Mutational analysis of a minibinder against a Portibacter cAMP-binding protein

Target, the cAMP-binding protein from Portibacter: MTEKEINDFLVEQSGLPLETLQPLLVRGKLKTIKKKELLAEPGKLIETSYFLINGIVRHFVIDKKKAEFTKHFMRDPDFVVSSIPGFFLRTKDNIHCEAVTDLTVIEWTYEDLIDFALKNPKFFHFLLKCIVNAYSIKEKKELALHLLDAKERYTQFLEDFPGIAYAVPLRYIASYLNIRPETLSRIRAIK

Starting binder: MKKRLFEELEEEFIEVLEELKFLAGILSGSVDDDGDEEDEQFLDVIEVLMDEMEDYWNEIMKEQ

This is the structural model for those sequences.
Amino acid sequence: MTEKEINDFLVEQSGLPLETLQPLLVRGKLKTIKKKELLAEPGKLIETSYFLINGIVRHFVIDKKKAEFTKHFMRDPDFVVSSIPGFFLRTKDNIHCEAVTDLTVIEWTYEDLIDFALKNPKFFHFLLKCIVNAYSIKEKKELALHLLDAKERYTQFLEDFPGIAYAVPLRYIASYLNIRPETLSRIRAIK
Amino acid sequence: MKKRLFEELEEEFIEVLEELKFLAGILSGSVDDDGDEEDEQFLDVIEVLMDEMEDYWNEIMKEQ
């Protein structure tokens, strides 16, 4: 995304004019993150949030038997936190947040983001919508495990995460859907 | 102009705070009925955000 496209996106999503967004934008730090690097890992405080200009991240946990379970995906353009509870509660969390691709991001601290949001209720409302959307996807996934078969869950995945299905390793999607990679491979082979 | 801007911000704060209270009520019901740890964490996030907004708003009201 160009600087103009980023600015236009933020204006549209927040409902605030660009001049009002400038104090937030000035505090942002442009960064690149390499594929496979962790944005968060268990035992460390989550102190920053990101605007994802380009790339894909995933959130996952590792259980006591060393099995990975993919919890969520995010792709550009979007606001990303490594953990909503960890970031907003200022606590440690048992989650990994990993770059699936090379990333370009704008980085803010909690204080920078919250100070701006408190002064700008429309932006606070936008952040709240992001939190609600993340919760809604979590609830929808949990319900789907009880009500939908594997093919139906994959169809829902395609709706929830447009453009990710062929941009990430198949095993991450299978982990997200609670199915074996072989099962997902067969499902995708059915046209 | 400052008074007009303050009144517009006040209306916007009230709307966000009312939405936060509504969400907290829904999430509290879900936690009580059959909520998991993630439901509790989302409720905690909403409650912290309500507290921060109320604290900020109270400070602004002192300056009026």

All structures and effects described here are computed predictions, and none has been confirmed by experiment.

Design 1. The mutation Leu27 to Val alters a residue in the binder's first helix that rests against target Tyr135. The design is inferior by the score, and the starting binder remains the parent sequence. Val27 only grazes Tyr135, suggesting that a β-branched side chain fits this ring less well than leucine.

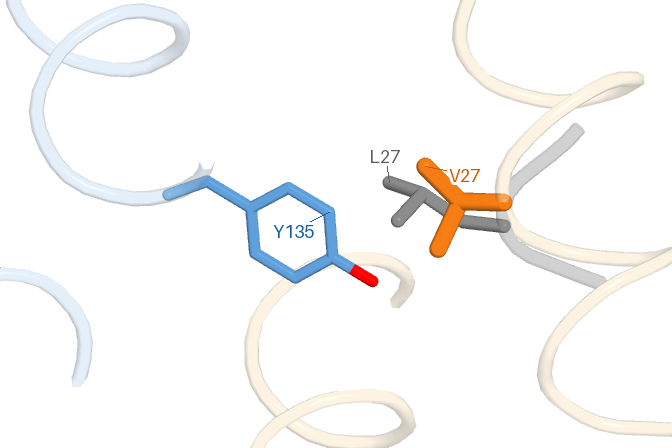
Leu27 to Val beside target Tyr135, with the old side chain in gray, the new one in orange and the target in blue. Dashes in these pictures mark polar contacts in a single prediction; some don't hold up in repeat predictions, and the text doesn't count them.

Design 2. Glu12 to Gln, Val16 to Thr and Tyr56 to Lys are combined. Glu12 originally touches target Pro121 and Lys122, Val16 touches Pro121 and Phe124, and Tyr56, in the second helix, touches Leu118 and Lys119. The set is predicted to be highly damaging and is dropped. Gln12 keeps only Pro121, Thr16 only Phe124 and Lys56 only Leu118, although binder Phe42 gains target Ala134. Placing threonine's hydroxyl on a nonpolar patch may contribute to the loss.

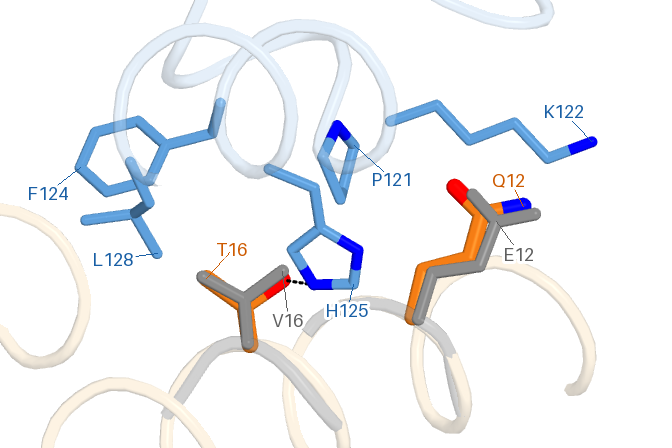
Val16 to Thr and Glu12 to Gln, with target Pro121, Lys122 and Phe124.

Design 3. Phe13 to His and Glu38 to Phe accompany Leu27 to Val. In the parent sequence, Phe13 lies against target Leu118 and Pro121, Leu27 meets Tyr135, and Glu38 forms a salt bridge with Lys71 while touching Lys138. This variant is predicted to bind more weakly and is discarded. His13 hydrogen-bonds to the Leu118 backbone and Phe38 meets Tyr135 and Lys138, but Val27 loses steady contact and binder Phe42 loses target Ile84. Given design 1, valine probably explains part of the decline.

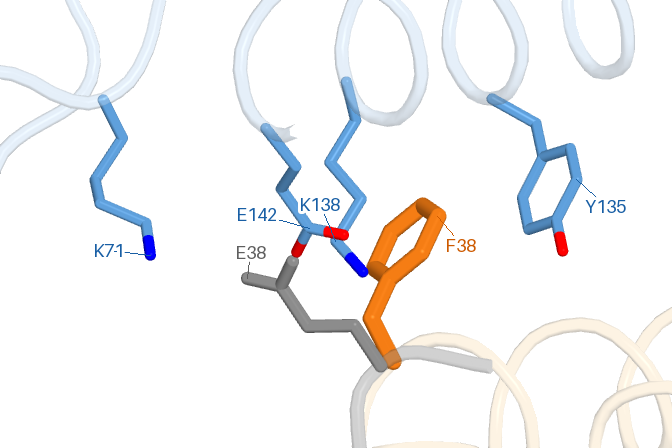
Glu38 to Phe among target Lys71, Tyr135, Lys138 and Glu142.

Design 4. Ser30 to Lys changes a first-helix residue that has no stable contact with the target. The result is superior by the score and becomes the parent sequence. Lys30 forms a salt bridge with target Glu139, so its length and positive charge appear to extend the interface to a carboxylate beyond serine's reach.

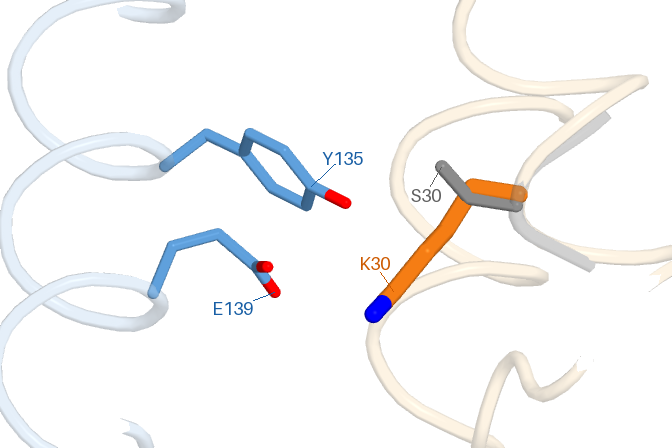
Ser30 to Lys near target Tyr135 and Glu139.

Design 5. The mutations are Val16 to Thr, Glu18 to Ala and Glu63 to Ala. Val16 sits against target Pro121, Phe124 and His125, whereas neither glutamate engages the target. Together they are expected to hurt, and none is kept. Thr16 retains only His125, and the alanines make no lasting contact. Lost nonpolar packing at position 16 is the likeliest cause, consistent with design 2.

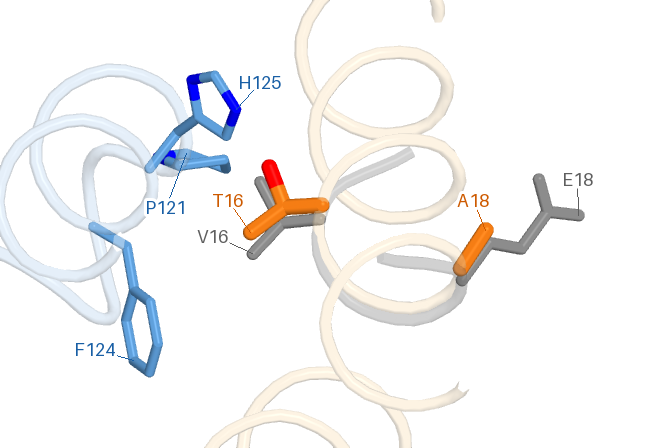
Val16 to Thr and Glu18 to Ala, with target Pro121, Phe124 and His125.

Design 6. Glu12 to Gln is joined by Phe42 to Tyr and Tyr56 to Ile. Beforehand, Glu12 pairs with target Lys122, Phe42 nestles among Ile84, Ile131 and Tyr135, and Tyr56 covers Leu118 and Lys119. Weaker binding is predicted, so the parent sequence stands. Tyr42 preserves its neighbors, but Gln12 gives up the salt bridge, Ile56 loses Lys119, and binder Val16 loses His125. These losses may outweigh new packing by binder Val45 and Glu52.

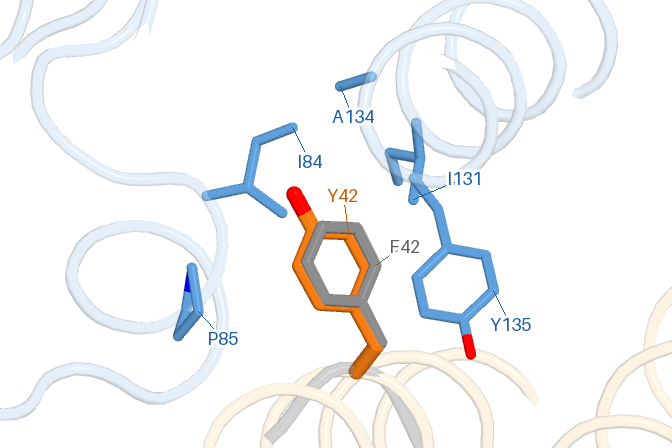
Phe42 to Tyr among target Ile84, Ile131 and Tyr135.

Design 7. Leu20 to Asn, Gln41 to Tyr and Glu52 to Leu are made together. Leu20 contacts target Phe124 and Leu128, Gln41 contacts Pro85, and Glu52 hydrogen-bonds to Tyr110. The design is far inferior by the score and is set aside. The binder cannot be placed reliably, leaving its new contacts unknown. One plausible cause is the polar asparagine facing two hydrophobic side chains.

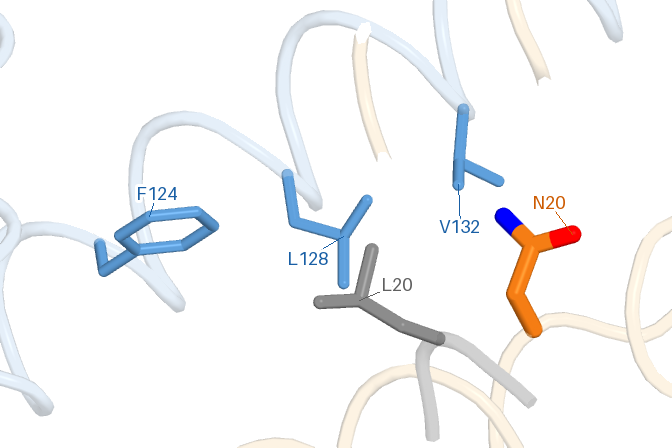
Leu20 to Asn, overlaid on the parent sequence's pose, with target Phe124, Leu128 and Val132.

Design 8. This design carries Phe13 to Tyr, Phe42 to Tyr and Glu52 to Met. In the parent sequence, Phe13 only brushes target Pro121, Phe42 contacts Ile84, Ile131 and Tyr135, and Glu52 hydrogen-bonds to Tyr110. The combination is predicted to be advantageous, and all three mutations are carried forward. Tyr13 rests on Pro121 and hydrogen-bonds to the Leu118 backbone, Tyr42 keeps the same partners, and Met52 lightly touches Phe88, Tyr110, Ile114 and Leu118. The new hydrogen bond or methionine's fit to nonpolar surroundings could account for the gain, but neither is tested alone.

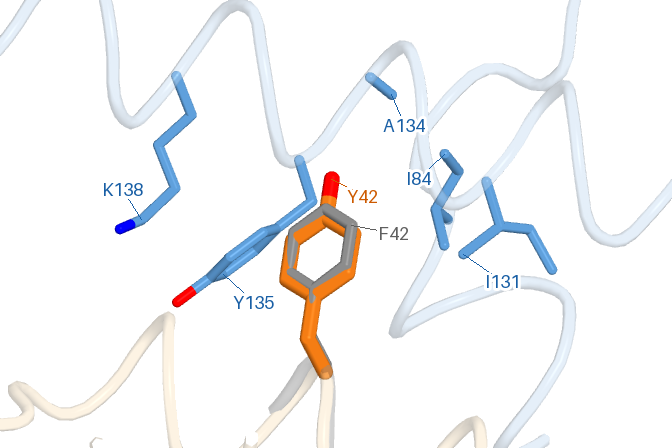
Phe42 to Tyr with target Ile84, Ile131, Ala134 and Tyr135.

Design 9. Glu12 to Gln is now made alone, at a residue that touches target Pro121 and forms a salt bridge with Lys122. It is predicted to be tolerated, with essentially no change, and is not adopted. Gln12 touches both residues without the charge pairing. The bridge therefore seems dispensable, which points to the other mutations in designs 2 and 6.

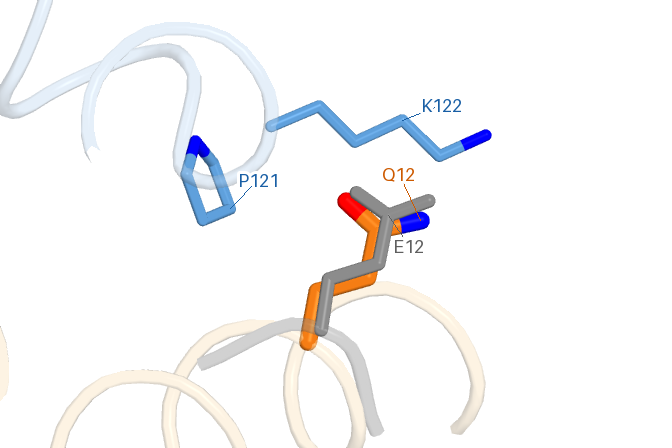
Glu12 to Gln beside target Pro121 and Lys122.

Design 10. Tyr13 to Trp, Leu20 to Ile and Leu27 to Ala all fall in the first helix. Tyr13 bonds to the backbone of target Leu118, Leu20 lies on Phe124 and Leu128, and Leu27 meets Tyr135. The variant is predicted to bind much more weakly and is rejected. Trp13 contacts Leu118, Pro121 and Phe124 but lacks the hydrogen bond, Ile20 loses Phe124, and Ala27 still reaches Tyr135. Binder Val16 and Leu23 gain contacts, which apparently cannot offset a poorer fit at the mutated sites.

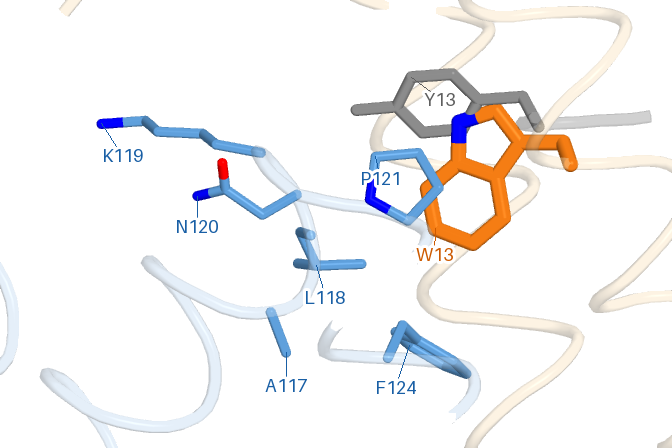
Tyr13 to Trp with target Leu118, Pro121 and Phe124.

Design 11. Glu38 to Phe alone replaces a second-helix residue that pairs with target Lys71, touches Lys138 and lies near the like-charged Glu142. The design is about equal by the score, and Glu38 stays. Phe38 leans on Tyr135 and Lys138, while binder Asp39 loses its salt bridge to Lys138. New packing and relief of repulsion may balance the lost ion pairs.

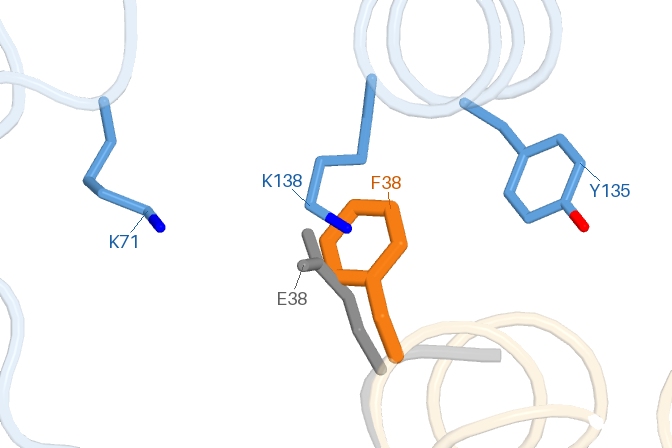
Glu38 to Phe beside target Lys71, Tyr135 and Lys138.

Design 12. Lys30 to Ala, Glu38 to Arg and Asp39 to Ile replace the salt-bridge partners of target Glu139, Lys71 and Lys138, respectively. Asp39 also hydrogen-bonds to Tyr135. These mutations are expected to hurt severely and are not retained. Ala30 has no stable contact, Arg38 brings positive charge near Lys71, and Ile39 simply rests against Tyr135. The likely reason is a collective loss of charge complementarity.

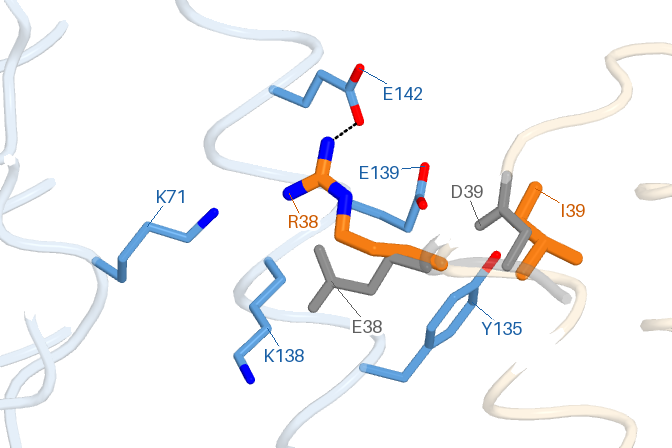
Glu38 to Arg and Asp39 to Ile, with target Lys71, Tyr135, Lys138 and Glu139.

Design 13. Asp51 to Gly affects a second-helix residue with no persistent target contact. The predicted effect is neutral, and the parent sequence is unchanged. Gly51 also stays clear of the target, which probably explains the tolerance despite glycine's tendency to destabilize helices.

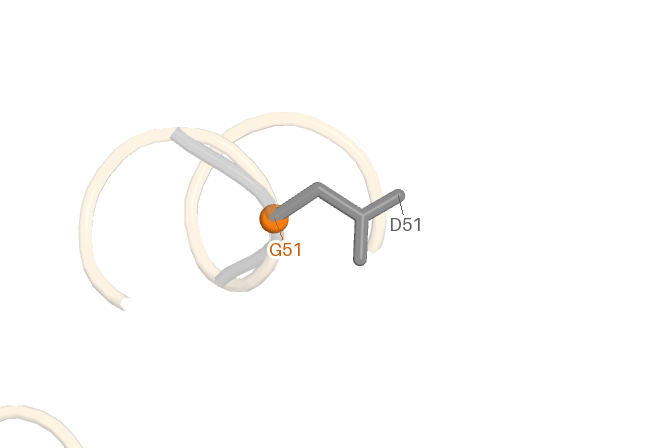
Asp51 to Gly, with no target residue near enough to be shown.

Design 14. Tyr13 to Leu, Glu19 to Asp and Met53 to Thr are combined. Tyr13 hydrogen-bonds to the backbone of target Leu118 and Glu19 to His125, while Met53 contacts Leu118 and Phe124. The set is predicted to be damaging and is dropped. Asp19 keeps its hydrogen bond, but Leu13 retains only Pro121 and Thr53 scarcely reaches its neighbors. Binder Glu12 also loses Lys122, and Leu20 loses Phe124. Looser anchoring along this stretch of the target may be responsible.

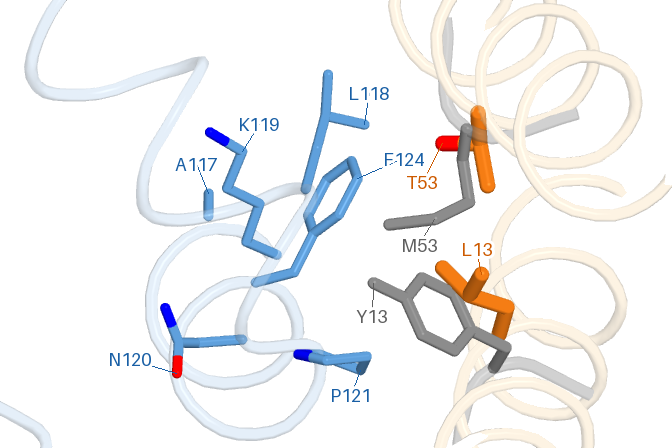
Tyr13 to Leu and Met53 to Thr, with target Leu118, Pro121 and Phe124.

Design 15. The mutations are Lys2 to Ser, Met53 to Leu and Tyr56 to Ala. Lys2 lies in a loop without steady target contact, Met53 touches target Leu118 and Phe124, and Tyr56 touches Leu118 and Lys119. The design is predicted to bind more tightly, and all three are kept. Ser2 remains unengaged, Leu53 retains Phe124 and Ala56 retains Leu118. Elsewhere, binder Val16 and Glu19 gain packing against His125, and Met52 against Leu118. Smaller side chains may let the helices settle, although the contacts do not single out a cause.

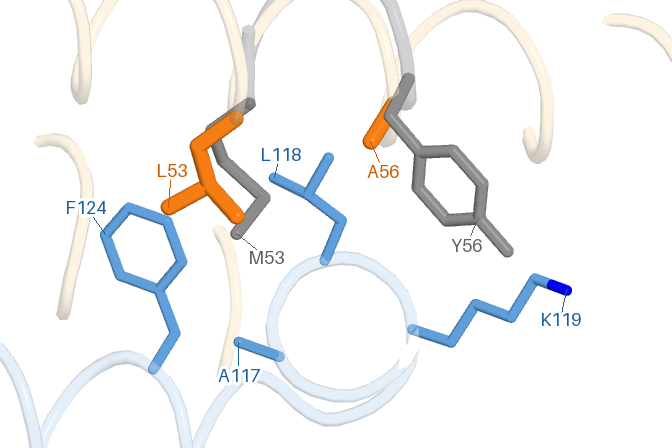
Met53 to Leu and Tyr56 to Ala, with target Leu118, Lys119 and Phe124.

Design 15 is the best overall, far superior to the starting binder by the score and with a confidently predicted interface. It combines Lys2 to Ser, Phe13 to Tyr, Ser30 to Lys, Phe42 to Tyr, Glu52 to Met, Met53 to Leu and Tyr56 to Ala.

Final binder: MSKRLFEELEEEYIEVLEELKFLAGILSGKVDDDGDEEDEQYLDVIEVLMDMLEDAWNEIMKEQ

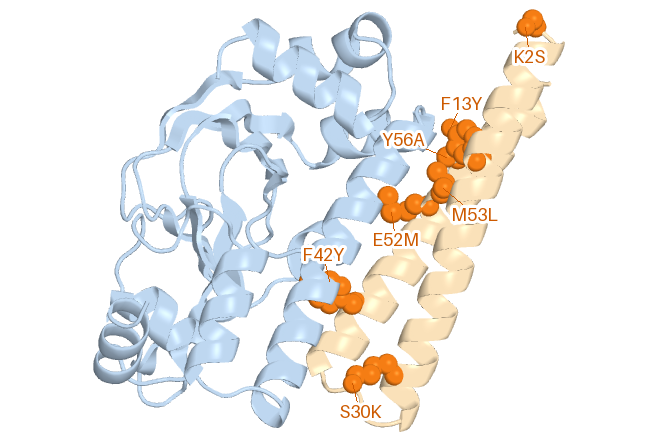
The final complex, with the target in pale blue, the binder in pale orange and side chains that differ from the start as orange spheres.

The predictions favor a binder whose two helices present a largely nonpolar face. On the first, Val16, Leu20, Leu23 and Leu27 follow the target helix from Pro121 to Tyr135. On the second, an aromatic residue at 42 sits among target Ile84, Ile131 and Tyr135, and Val45, Val48 and Leu49 cover target Phe88 and Leu89. Binder Met52, Leu53 and Ala56 suit the surface around target Leu118 and Phe124, and Tyr13 adds a hydrogen bond to the target backbone, although these four are supported only in combinations.

Among the polar positions, the predictions most directly favor lysine at 30, opposite target Glu139. The best design also keeps Glu19 facing target His125, and Glu38 and Asp39 facing target Lys71 and Lys138. The binder tolerates Gln12, Phe38 or Gly51 individually. Valine at 27 is disfavored on its own, and the combined mutations suggest avoiding polar residues at 16 and 20, side chains at 13 that forfeit the hydrogen bond, and the simultaneous removal or reversal of the charges at 30, 38 and 39.